The target is the mini-circle protein from Actinomycetota.

Target sequence: MPEMYRGSERELLDAIIDRNREALIASVEWLSDAESRRRLVASATTPIGLIKHAAAAERFWFQRFLDRRTECDGPANPGEASYAVDDAESLDDVIAEFRRASAESRRIASGLDADDVLMNSRDEPVSVRYVLQHMVEEFARHAGHADILVEQIVASR

Starting binder: GMTKKELRAAIKAVEKQMREIQAVIDDLEFKQSFLPPGTGREESIKIDKKVAVLEAQVKALAAKLKALKEELA

All structures and binding outcomes here are computed predictions, with no experiment behind them.

The first mutant of the starting binder is A23→R + D26→N + R41→K. A23 grazes target S121, D26 forms a salt bridge with target R64, and R41 rests on target S43 and pairs with E80. Next to the template (the best design so far, here the start), this variant is predicted to bind far worse. It cannot be placed reliably on the target, and no single substitution can be blamed.

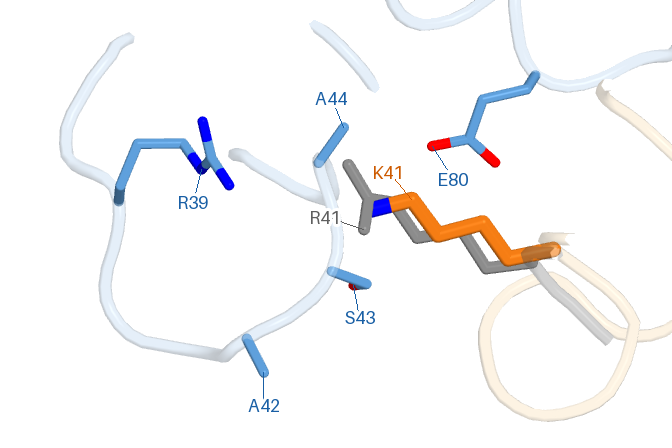
R41→K near target S43 and E80, with the old side chain gray, the new one orange and target residues blue. Only one of the repeated predictions is pictured each time, with dashes for its possible hydrogen bonds; the description keeps to bonds found in a majority of the models.

D26→W + Q32→F + P36→Y replaces the partner of target R64, a glutamine lying on target P78 and G79, and a loop proline that brushes target R141. This mutant is expected to bind more weakly than the template. Its bound position is uncertain, perhaps because the added rings are hard to accommodate together.

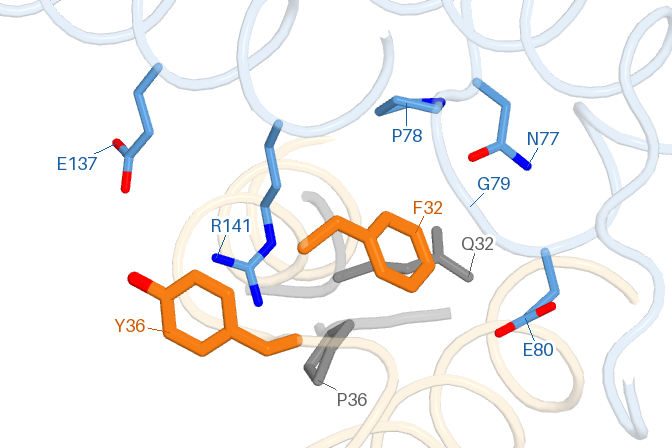
Q32→F and P36→Y, with target P78, G79 and R141.

D26→G removes only the side chain that pairs with target R64. Carrying it, the design is predicted to be a weaker binder than the template. Glycine merely skims target S121, and binder D48 stops resting on target G79. The missing salt bridge is a likely cause, and glycine may also loosen the first helix.

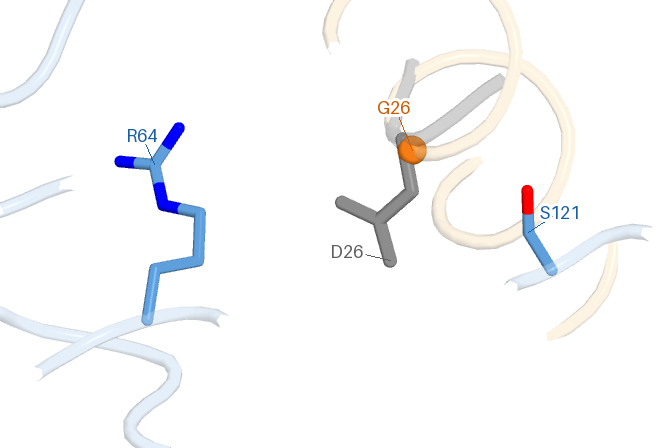
D26→G, with target R64 and S121.

D26→Y trades the same salt bridge for an aromatic ring. Once it is in the sequence, affinity is expected to be lower. The tyrosine lies against target F60, R64 and F65, and binder E29 gains a hydrogen bond to target N77. Apparently this does not make up for the charge pair.

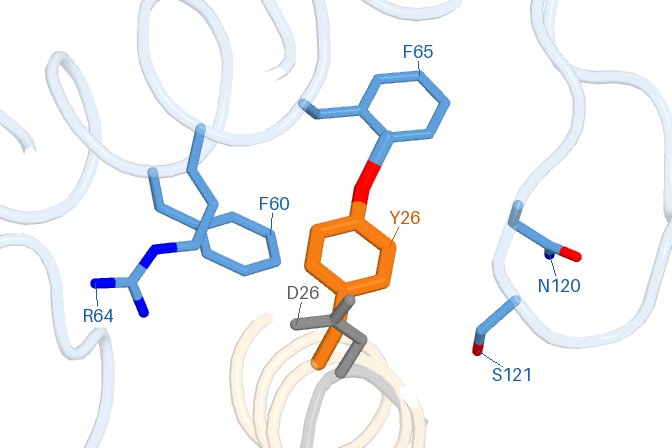
D26→Y, with target F60, R64 and F65.

Q22→E puts a charge on a first-helix residue that has no lasting contact with the target. The mutant shows poorer predicted binding. The glutamate finds no steady partner either, so the contacts do not explain the drop.

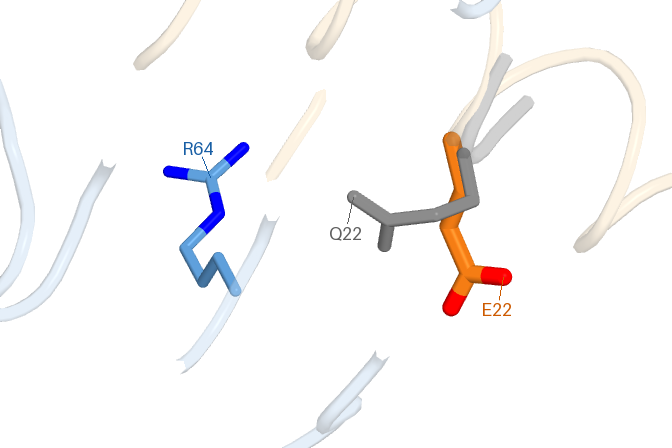
Q22→E, with target R64.

Q32→N shortens the amide that lies on target P78 and G79. The computed verdict is strongly favorable, and this mutant becomes the template. Asparagine touches those loop residues only lightly, while binder E29 gains packing against target R64, and binder P37 against target Y83. The shorter side chain may let its surroundings settle closer to the target.

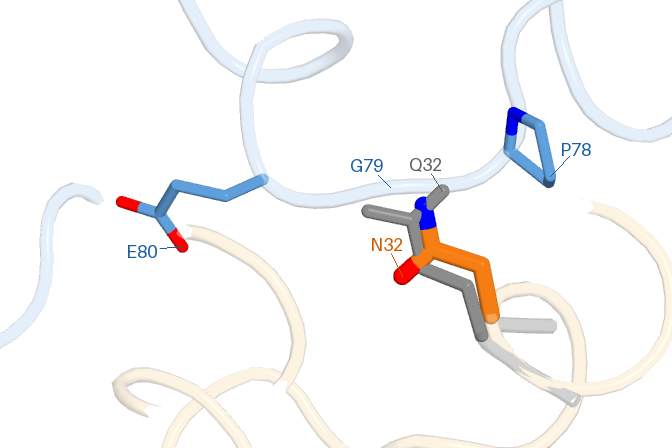
Q32→N, with target P78, G79 and E80.

I45→T changes a second-helix residue that leans on target E80. Next to the template, the mutant is modelled as binding worse. Threonine hardly reaches E80, binder R41 loses its salt bridge to that residue, and binder E29 comes off target R64. New hydrogen bonds form elsewhere, but the bulk of isoleucine seems to matter more, perhaps by holding E80 in place.

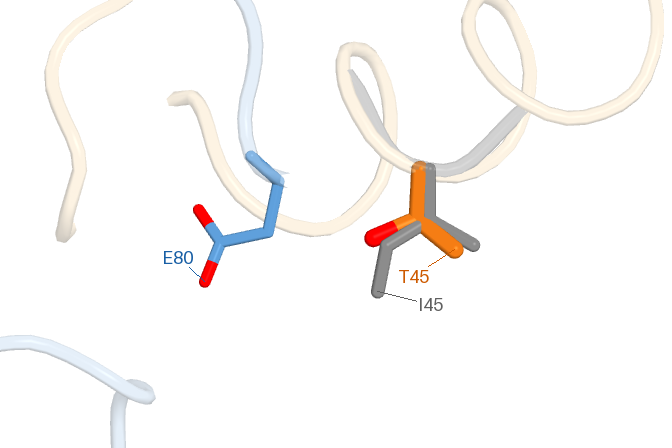
I45→T, with target E80.

In D26→N + D27→Y + N32→L, the outgoing D26 pairs with target R64, D27 has a backbone hydrogen bond with target S121 and a salt bridge with R122, and N32 grazes target P78 and G79. The mutant is expected to bind much more weakly than the template. No dependable complex emerges. Losing both acids that face arginines is a plausible reason, though the leucine may contribute.

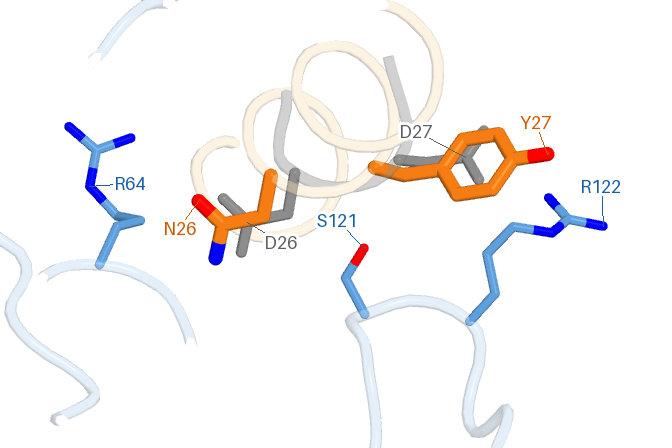
D27→Y and D26→N, with target R64, S121 and R122.

D26→T + S33→V + R41→F alters the partner of target R64, a serine set against target F60, W61 and P78, and an arginine that pairs with target E80 close to the like-charged R39. With these substitutions, the design is modelled as a weaker binder. T26 still touches target R64, V33 meets target F60 and W61, and F41 covers target A42, S43 and E80. Both salt bridges give way to plain packing, which may account for the loss, although the effects are not separated.

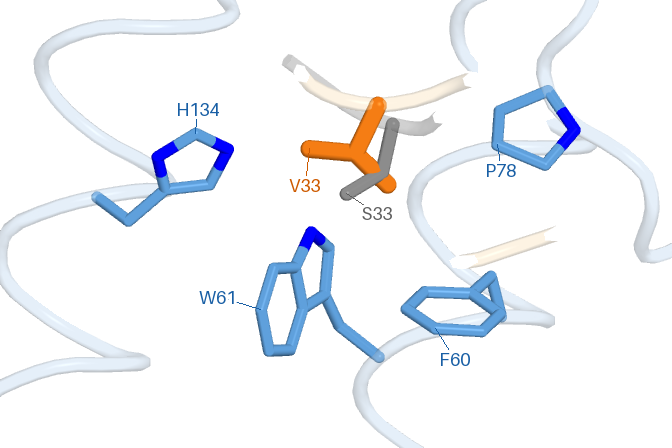
S33→V, with target F60, W61, P78 and H134.

N32→T replaces the asparagine in light contact with target P78 and G79. With threonine in the sequence, predicted affinity is far lower. There is no trustworthy bound structure to read contacts from. A side chain that branches next to the backbone may fit poorly between the helix and the target loop.

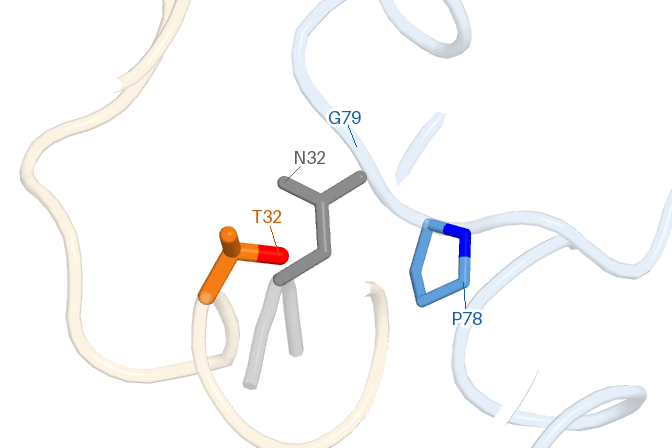
N32→T, with target P78 and G79.

R41→Y changes only the arginine that sits on target S43 and pairs with E80. The mutant shows poorer binding in the prediction. Tyrosine lies on target A42 and S43 but leaves E80, and binder P37 loses target Y83. The salt bridge appears to be worth more than any relief from repulsion by target R39.

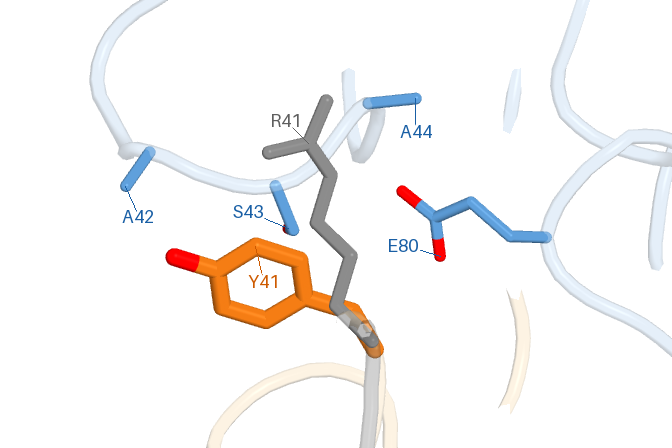
R41→Y, with target A42, S43 and E80.

Q22→N + F30→E + P36→S replaces a glutamine with no steady partner, a ring resting on target W61 and a proline just reaching target R141. For this combination the predicted verdict is favorable, and it becomes the template. N22 hydrogen-bonds to target R64 and touches T70. E30 lies on target F60, hydrogen-bonds to N120 and forms a salt bridge with R122, while S36 hydrogen-bonds to target R141. Binder E29 also gains a hydrogen bond to target N77. Supplying polar partners for the target's arginines probably helps, but the credit belongs to the set.

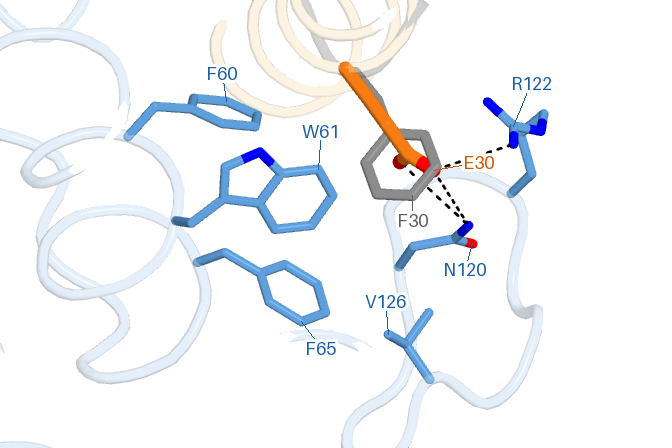
F30→E, with target F60, W61, N120 and R122.

E29→S shortens a glutamate that lies against target F60, N77 and P78 and hydrogen-bonds to N77. Next to the template, the mutant is predicted to bind better, and it is carried forward. Serine keeps the F60 contact and the hydrogen bond. Target N77 also gains a hydrogen bond from binder N32 and packing from binder V51, and binder F34 reaches target Y130. A small residue here seems to let both helices close around N77.

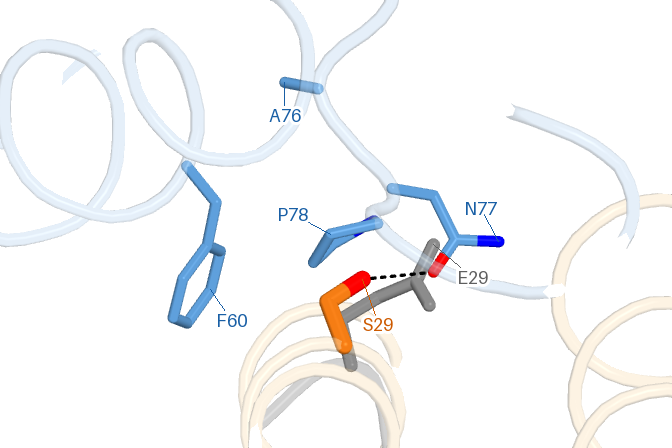
E29→S, with target F60, N77 and P78.

S29→R puts a long, positive side chain in place of that serine beside target F60 and N77. This variant is predicted to show weaker binding than the template. Arginine lies along target F60, A76 and N77 without the hydrogen bond. Binder N22 loses target R64 and T70, and binder V51 loses N77, suggesting that the extra bulk disturbs the fit.

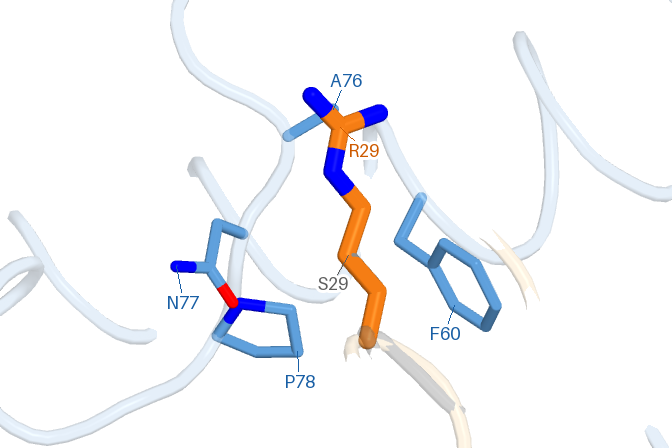
S29→R, with target F60, A76 and N77.

E30→L + K31→R + F34→L falls late in the first helix. E30 touches target F60 and W61 and hydrogen-bonds to N120, K31 brushes target R122, and F34 sits among target W61, Y130 and H134. Carrying these substitutions, the binder is expected to be weaker than the template. L30 keeps the aromatic contacts but not N120, R31 brings positive charge close to target R122, and L34 has no stable partner. Any of these could contribute.

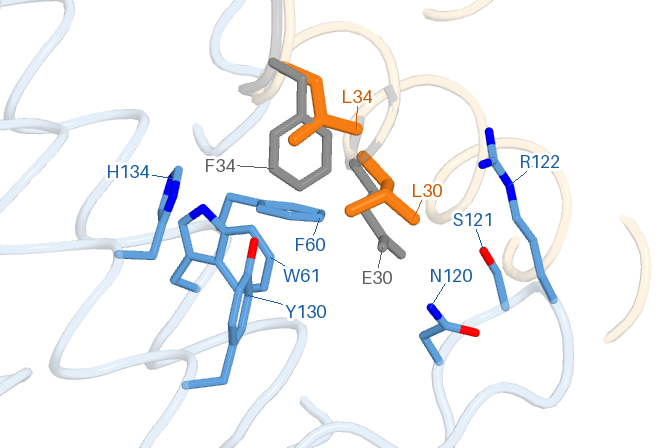
E30→L and F34→L, with target F60, W61, N120, Y130 and H134.

S33→H enlarges a serine that rests on target W61. Once histidine is there, affinity is expected to fall. The ring hydrogen-bonds to target W61, H134 and E138 and touches P78. However, binder D27 and E30 lose their hydrogen bonds with target S121 and N120, and binder N32 comes off P78. The local gains seem to come at the cost of the helix's seating.

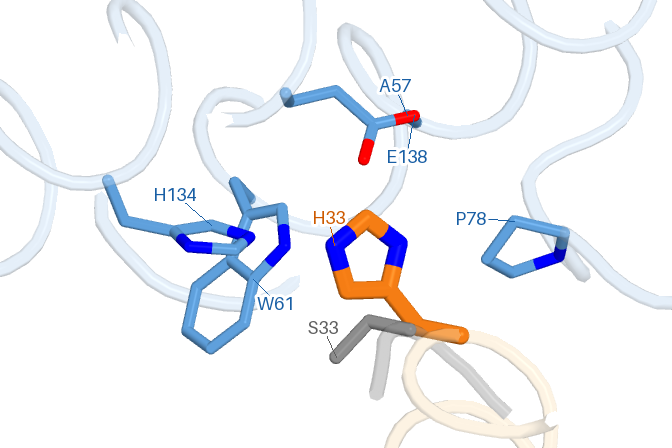
S33→H, with target W61, P78, H134 and E138.

E30→Y replaces the glutamate that bonds to target N120, touches F60 and W61, and lies near the like-charged E124. The mutant shows poorer modelled binding. Tyrosine keeps target F60 and W61 but gives up N120, and the binder also loses hydrogen bonds with target S121 and R141 and packing on Y130. As with leucine, covering the aromatic patch seems no substitute for the polar contact.

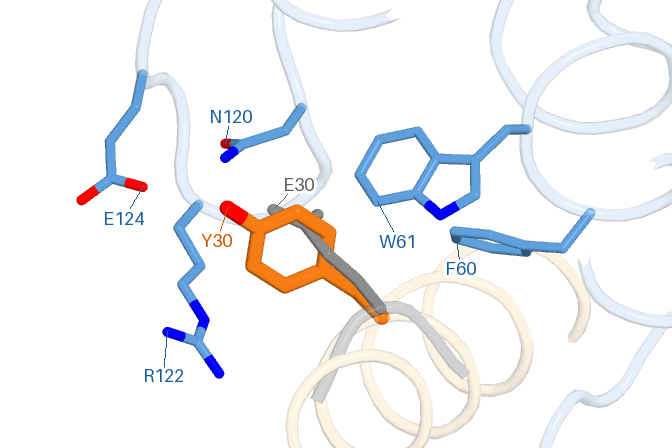
E30→Y, with target F60, W61, N120 and E124.

F34→T removes the ring that contacts target W61, Y130 and H134. Here the computed verdict is about neutral, and the template stays. Threonine makes no lasting contact, binder P37 loses target H142, and binder A23 gains a backbone hydrogen bond with target S121. The ring may contribute less than its contacts suggest, or the new bond may compensate.

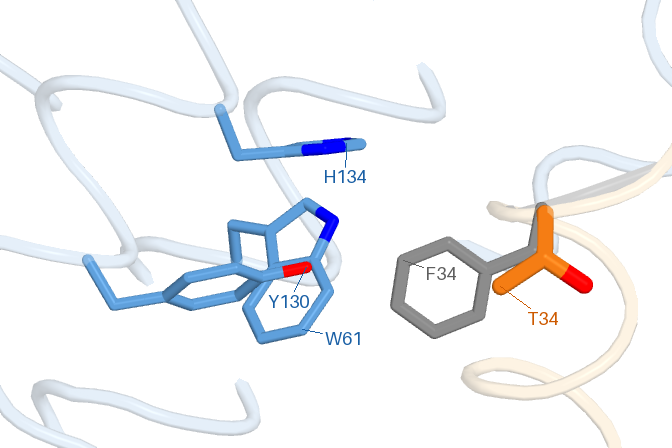
F34→T, with target W61, Y130 and H134.

The best design overall carries Q22→N + E29→S + F30→E + Q32→N + P36→S and is predicted to bind far better than the start, with a confidently modelled interface.

Final binder: GMTKKELRAAIKAVEKQMREINAVIDDLSEKNSFLSPGTGREESIKIDKKVAVLEAQVKALAAKLKALKEELA

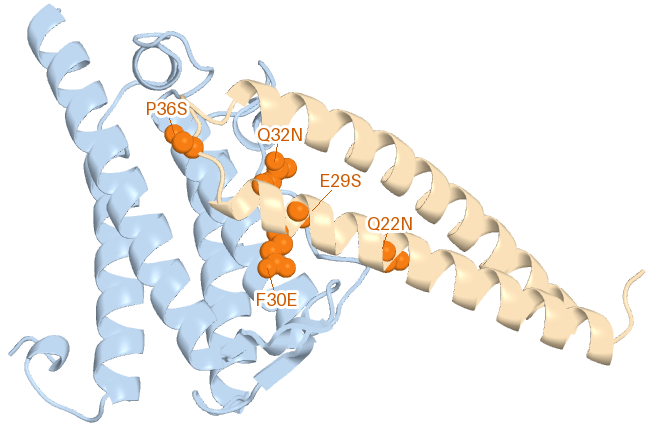
The final complex, with the target pale blue, the binder pale orange and the side chains that differ from the start as orange spheres.

Against this target, the predictions favor matched charges and compact polar side chains. Binder position 26 does best with aspartate facing target R64, and position 41 with arginine facing target E80, supported by a bulky I45. Binder D27 pairs with target R122, and binder S44 and D48 hold the backbone of target E80, though none of these is tested alone. Glutamate at binder position 30, bonded to target N120, is preferred to tyrosine, while N22 and S36 are supported only as a set with it. Beside the target's N77 to G79 loop, the binder fares best with serine at 29 and with asparagine, rather than glutamine or threonine, at 32. Position 33 favors a small side chain against target W61, whereas 34 tolerates threonine in place of its ring. The predictions argue against trading salt bridges for aromatic packing, and against bulk at 29 or 33 that gains local contacts while breaking hydrogen bonds elsewhere.